# A minibinder against ribosomal protein bS20

Target, the small ribosomal subunit protein bS20 from Clostridia: MANIKSAQKRILVINKKTARNRMIKSQLKTAIRRFEESLAAGNFEEAKTRLKLVEKKLHQAAAKGTIHKAKASRKVSRLATKLNKAI

Starting minibinder: SPEVTEESVASIVERFAERGGPGELIEALEGWSEESLESFVRLLRELGLEQFARVAAQSARDTVEDSNDPDDAPYVALLRRFLAVVRRVLQ

Backbone model:
Amino acid sequence: MANIKSAQKRILVINKKTARNRMIKSQLKTAIRRFEESLAAGNFEEAKTRLKLVEKKLHQAAAKGTIHKAKASRKVSRLATKLNKAI
Amino acid sequence: SPEVTEESVASIVERFAERGGPGELIEALEGWSEESLESFVRLLRELGLEQFARVAAQSARDTVEDSNDPDDAPYVALLRRFLAVVRRVLQ
Repeated sequence: MANIKSAQKRILVINKKTARNRMIKSQLKTAIRRFEESLAAGNFEEAKTRLKLVEKKLHQAAAKGTIHKAKASRKVSRLATKLNKAI
Repeated sequence: SPEVTEESVASIVERFAERGGPGELIEALEGWSEESLESFVRLLRELGLEQFARVAAQSARDTVEDSNDPDDAPYVALLRRFLAVVRRVLQ
């Protein structure tokens, strides 16, 4: 059962997770950038492999609450479409 | 709009602590009216939980400032409304 005193104690936990969430977002941005670089260079097999990694990271981030699950789904679809149009 | 009570406010804070991020903030507040958002932040203030509002506001601000991401577009309006409410109520 939720109560105010317990909620006050949890604010410290939330603060620590903020730094973790920023790190997860940064790692995700890097993975997406690597995918887009491979795609732009015409390295389509490398791009396919990198897209699988990006998809995994998007779903992991959603499971942790770092991003909303619908955002993860939209981004997977958008990046997959970008790859499909380039090949 | 969901009913904003001491119990529902505490429950949202607990869920945020469990998952801990802007994705949970969006899920908790998605579909809320301006009136409900204001009631939520006012009740946080009254219950001594304004620090949660400030941490949640920082998470929302981080997301909005990364606004070049088209996949955040459905949430930007909600998050900007939440930010405006926090600023107005906790001035």

The site was mostly helical. The target's N-terminal helix presented a hydrophobic stripe (I4, A7, I11, I14), bordered by R10 and K17, to binder helices 1, 3 and 4. Farther along, a basic patch on the target (K71, R74, K75, R78) faced the acidic loop before binder helix 5.

All structures and binding changes here were computed, not measured in the lab. Each mutant was built on and compared with the baseline, the best design up to that point. Substitutions were always in the binder and came in groups, so none was tested alone.

## The hydrophobic stripe and the basic patch

With A10L and V55I, the binder was predicted to bind more tightly. The leucine kept the alanine's contact with target N3 and reached I4 too, while residue 55 moved from target I14 to N15. Larger aliphatic side chains plausibly filled the space along the stripe better. This mutant became the baseline.

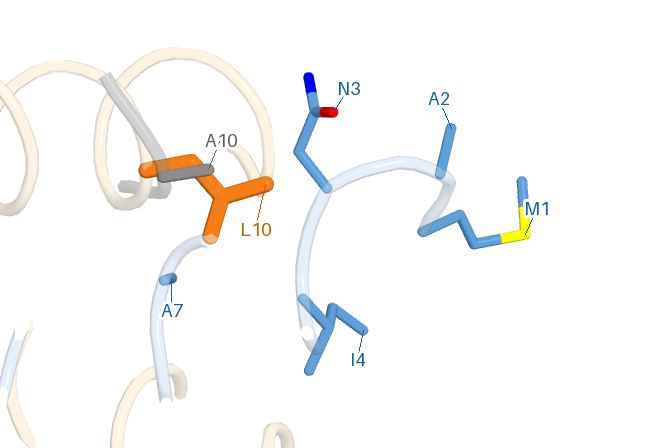
A10L near target N3 and I4, with the old side chain gray, the new one orange and target residues blue. Here and below, any dashes link polar atoms that lie close in one sampled model; only those that persist from model to model count as bonds in the text.

D66Y, D69R and D72Q were predicted to be very damaging, and were dropped. Binder D69 had formed salt bridges with target K71 and K75, and D72 with K71. The mutant could not be placed reliably, but removing three acids and adding an arginine probably suited so basic a surface poorly.

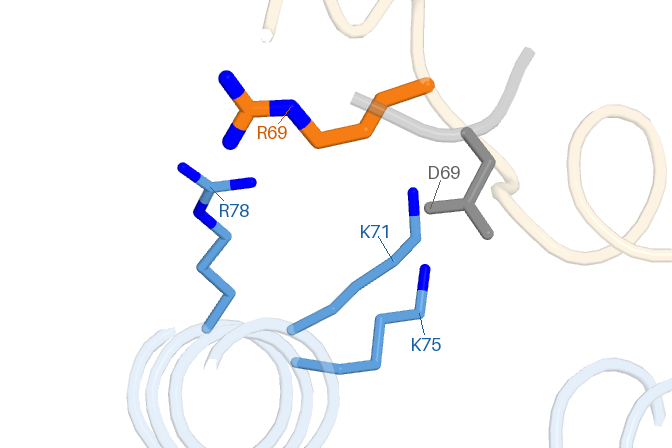
D69R with target K71, K75 and R78.

After V13I, E14D and L79A, the modelled interaction got stronger. The valine had rested against target A7, and isoleucine, one carbon larger, spanned A7 and I11. The shorter acid at 14 kept its salt bridge to target R10, while residue 79 made no lasting contact in either form. Better coverage of the stripe may have outweighed contacts lost at target G65 and H68. All three substitutions were carried forward.

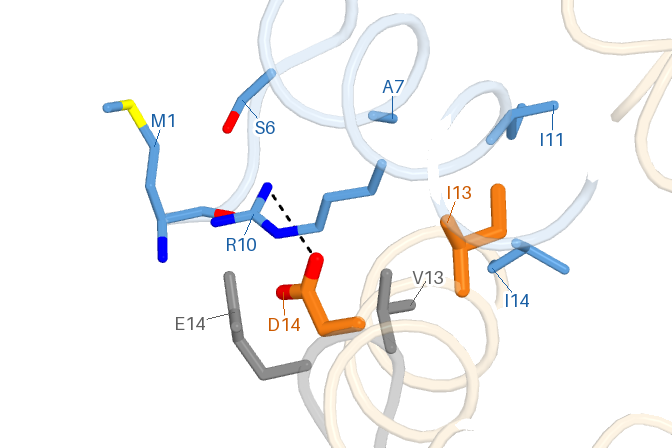
V13I and E14D beside target A7, R10 and I11.

## Helix 1 and its neighbors

The L10A, F16L, Q58S mutant was less likely to bind, by the model, and was set aside. Residue 10 exchanged target A2 and N3 for M1, binder L16 settled against target I14, and serine hydrogen-bonded to target R22 where glutamine had packed. Binder I13, L49 and I55 each lost a contact along the same target helix, suggesting a looser fit overall.

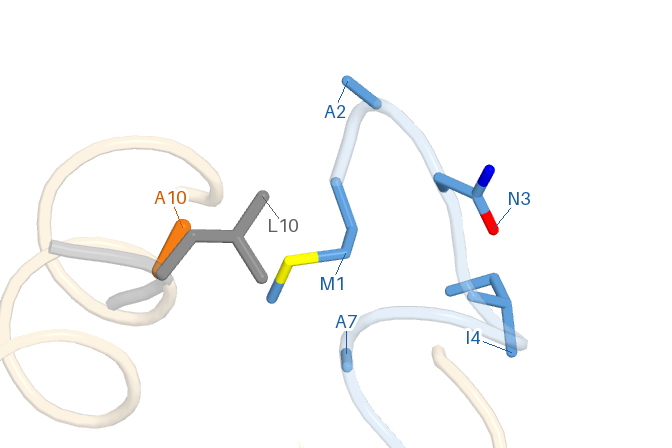
L10A among target M1, A2, N3 and I4.

Pairing I13V with D69Q made the modelled interaction much weaker. Valine only grazed target A7 and I11, and residue 69 gave up its salt bridge to target K75 to lie against R78. The binder shifted, regaining target G65 and H68, which apparently could not make up for a poorer hold on both stripe and patch.

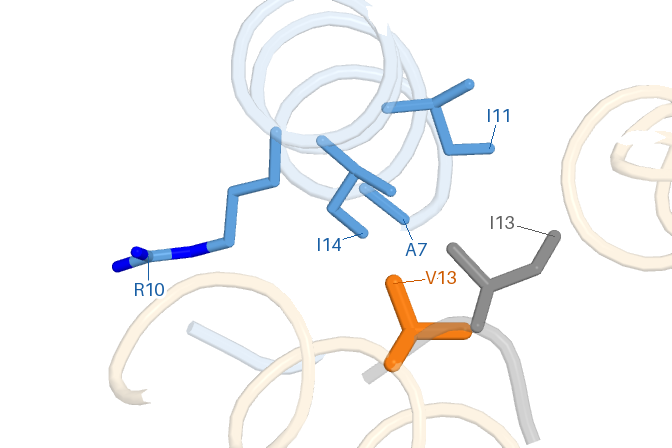
I13V facing target A7, I11 and I14.

With D14W, Q58R and D62Q, weaker binding was predicted. Tryptophan spread over target A2, S6 and R10 but could not replace the salt bridge to R10. Target R22 lost both its packing against binder residue 58, now hydrogen-bonded to target N15, and its salt bridge with binder D62. The charge pairs may have been worth more than the added surface.

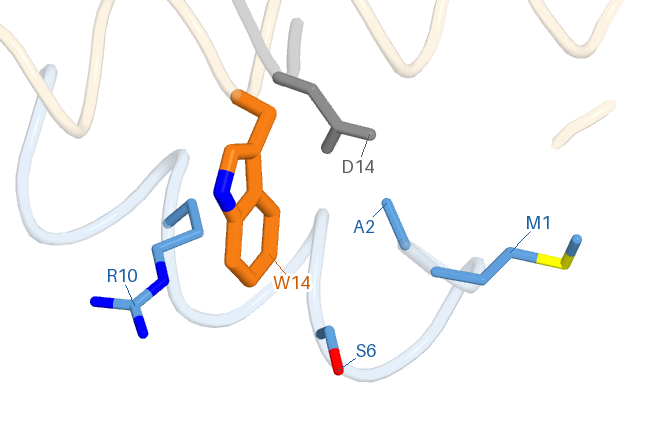
D14W alongside target A2, S6 and R10.

## Helices 3 and 4

E24L, L49H and Q58R left the binder far less likely to bind, by the model. Binder L49 had nestled among target I4, A7, Q8 and I11, whereas the more polar histidine kept only A7. Residue 24 let go of target H68, and residue 58 of target R22, so any of the three could have contributed.

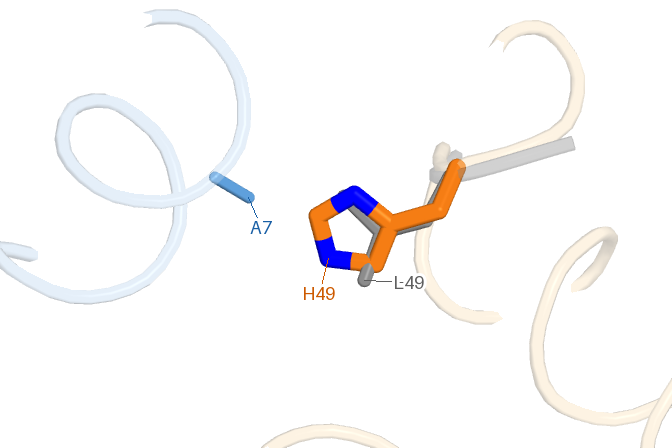
L49H near target A7, with the old binder laid onto the new pose.

The combination of L47V and F52V was predicted to be strongly damaging. Residue 47 still met target I4, but valine at 52 reached only target I11, where the ring had also covered I14. Binder I13 came off the stripe as well, as though bulk here helped to seat helix 1.

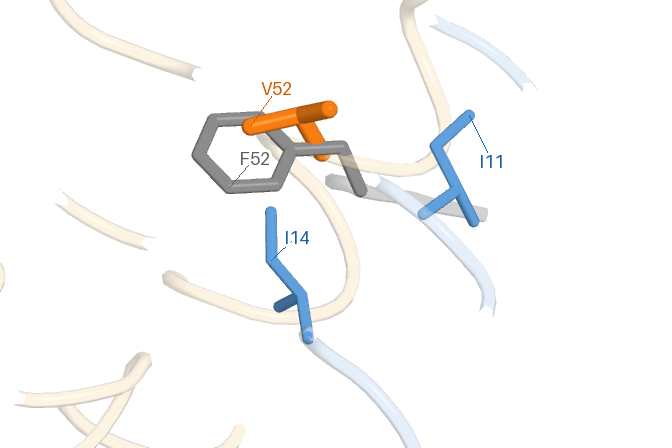
F52V opposite target I11 and I14.

## The loops and adjoining helices

A mutant carrying P22Q and D71N was predicted to bind more weakly. The proline had lain against target T18 and N21, while glutamine merely brushed T18. Binder D71 had formed salt bridges with target R74, K75 and R78, and asparagine, similar in shape but neutral, kept none, which suggests that charge mattered there.

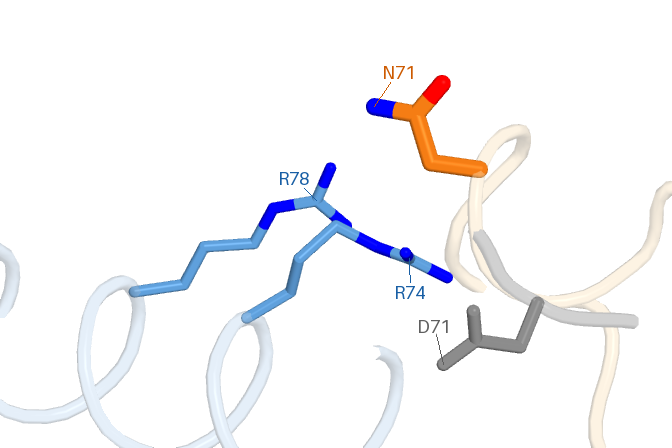
D71N by target R74 and R78, with the old binder superimposed on the new pose.

F16N, R19G and S59V together were predicted to be advantageous. Asparagine packed against target I14, which the phenylalanine had only skimmed. The arginine had scarcely reached target H68, whereas glycine made a backbone hydrogen bond to target K17; binder V59 lightly touched target T18. A more flexible loop with less positive charge may have helped. This became the new baseline.

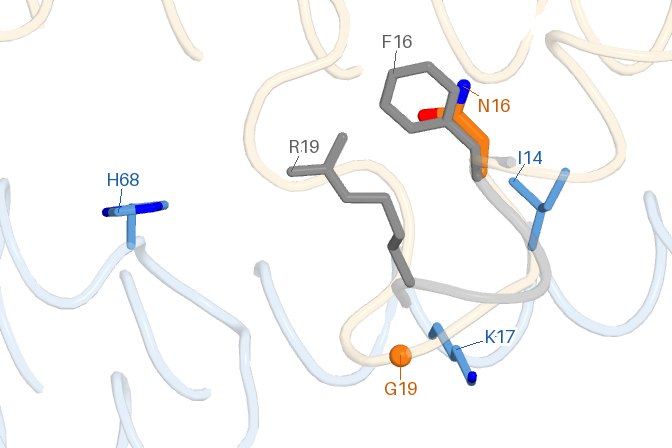
R19G and F16N with target I14, K17 and H68.

By the model, the I13N, A17E, D71E mutant was much less likely to bind, and it was discarded. No dependable pose emerged to explain why. Binder I13 had covered target A7 and I11, and A17 had sat against target R10 and I14, so polar replacements may have spoiled that packing. Residue 71 kept its charge but changed its reach.

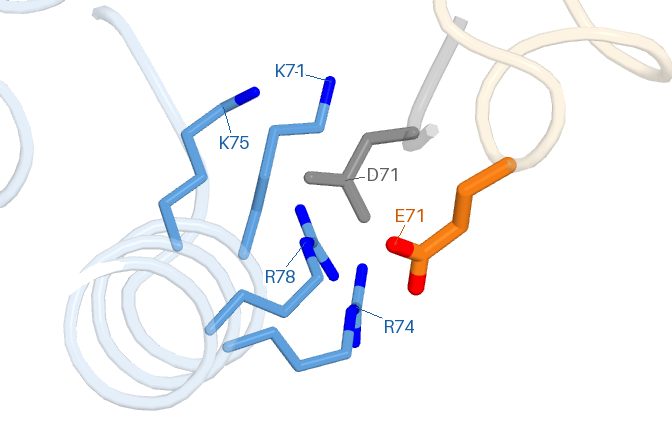
D71E amid target K71, R74, K75 and R78, with the mutant laid onto the earlier design's pose.

E6D, L47F and D69H sharply weakened the modelled interaction. Residue 6 stayed peripheral, and phenylalanine added target M1 to the contact with I4. Histidine hydrogen-bonded to target R78, but the salt bridge to K75 went, as did that between binder D71 and target R74. Every mutant lacking D69 had fared much worse, consistent with a need for its charge.

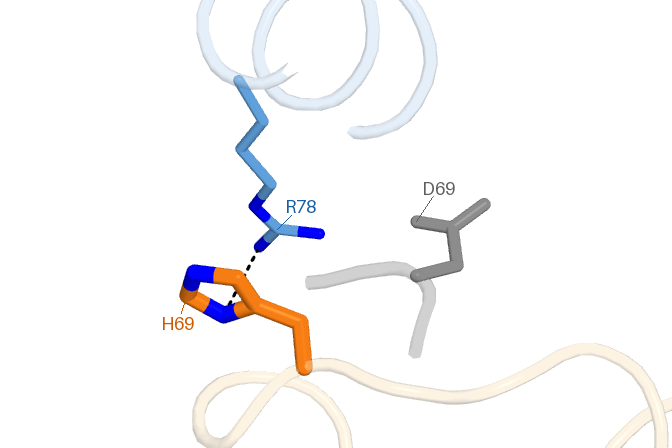
D69H next to target R78, with the old binder overlaid on the new pose.

For Q58S with P70E, the prediction was weaker binding. Serine hydrogen-bonded to target R22 in place of the glutamine's packing, while glutamate hardly reached target R78, on which the proline had rested. Binder D71 also lost its salt bridge to target K75. Perhaps the rigid proline helped to aim the neighboring acids.

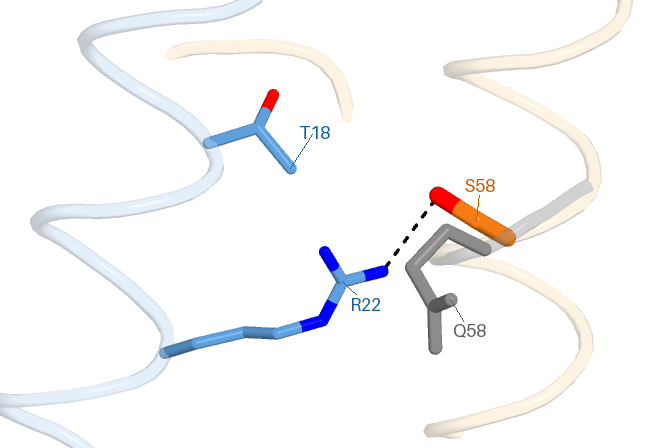
Q58S near target T18 and R22.

## Packing across the site

The L10A, I13M, D14E mutant was predicted to bind far more weakly. Residue 10 traded target N3 for M1, methionine kept target I11 but traded A7 for M1, and glutamate lost the salt bridge to target R10. Glutamate had made that bridge in the starting design, so its length alone is an unlikely explanation.

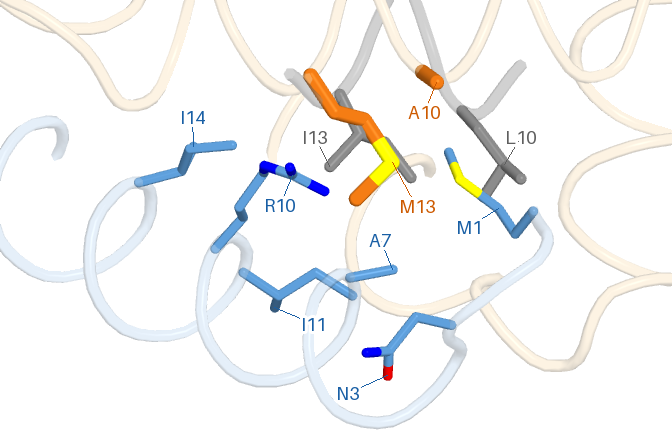
I13M and L10A with target M1, N3, A7 and I11.

Introducing E18Q and P70Y was predicted to do considerable damage. Residue 18 remained at the fringe of target K17. Tyrosine gave up the proline's contact with target R78 and only grazed target L28 and I67, while binder D71 no longer packed against target K71. Again, the loop's shape may have mattered.

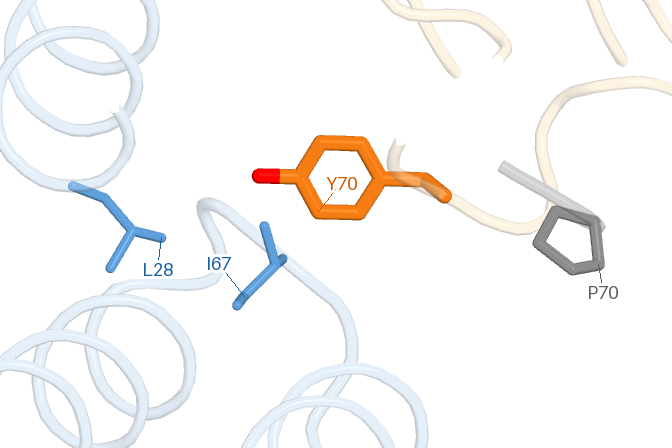
P70Y by target L28 and I67, with the old binder laid onto the new pose.

With A17L, E27K and F52A, the modelled interaction got weaker. Residue 17 kept target I14 but lost R10 and its backbone hydrogen bond to K17. The charge reversal at 27 broke a salt bridge with target K71, and alanine at 52 reached only target I11. As in the F52V mutant, binder I13 left the stripe.

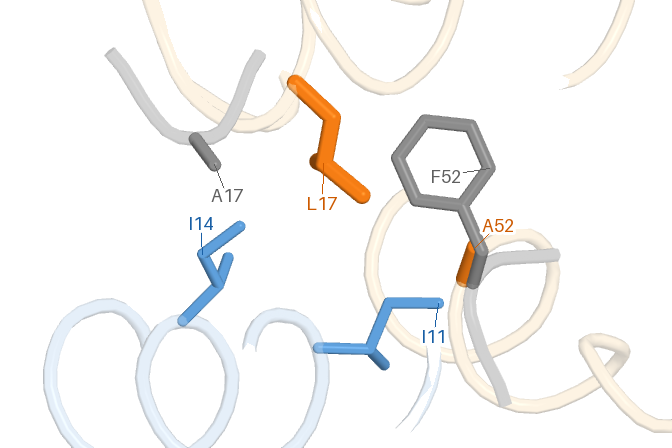
A17L and F52A against target I11 and I14, with the old binder superimposed on the new pose.

## What the target wants

The best design carried A10L, V13I, E14D, F16N, R19G, V55I, S59V and L79A. It was predicted to bind much more tightly than the start, with a confidently modelled interface.

Final minibinder: SPEVTEESVLSIIDRNAEGGGPGELIEALEGWSEESLESFVRLLRELGLEQFARIAAQVARDTVEDSNDPDDAPYVALARRFLAVVRRVLQ

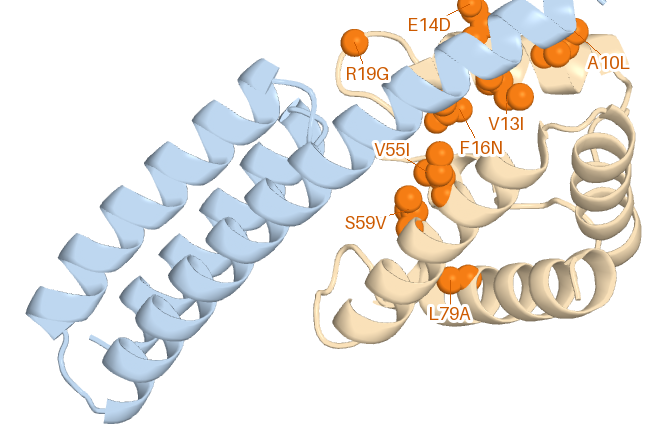
The final complex, with the target pale blue, the binder pale orange and side chains that differ from the start as orange spheres.

Along the target's stripe, the predictions favored fitted hydrophobic side chains on the binder: L10, I13, L47, L49 and I55, with a ring at F52 and a small residue at A17. Binder G19 and G20 added backbone hydrogen bonds. The target's basic residues called for well-placed acids: binder D14 for R10, E27 for K71, D62 for R22, and D69 and D71, flanking P70, for the patch.

Although these preferences were inferred from grouped substitutions, the predictions argued against shrinking binder residues 10, 13 or 52, putting polar groups at 13 or 49, replacing Q58 or the loop prolines at 22 and 70, and giving up salt bridges for extra bulk.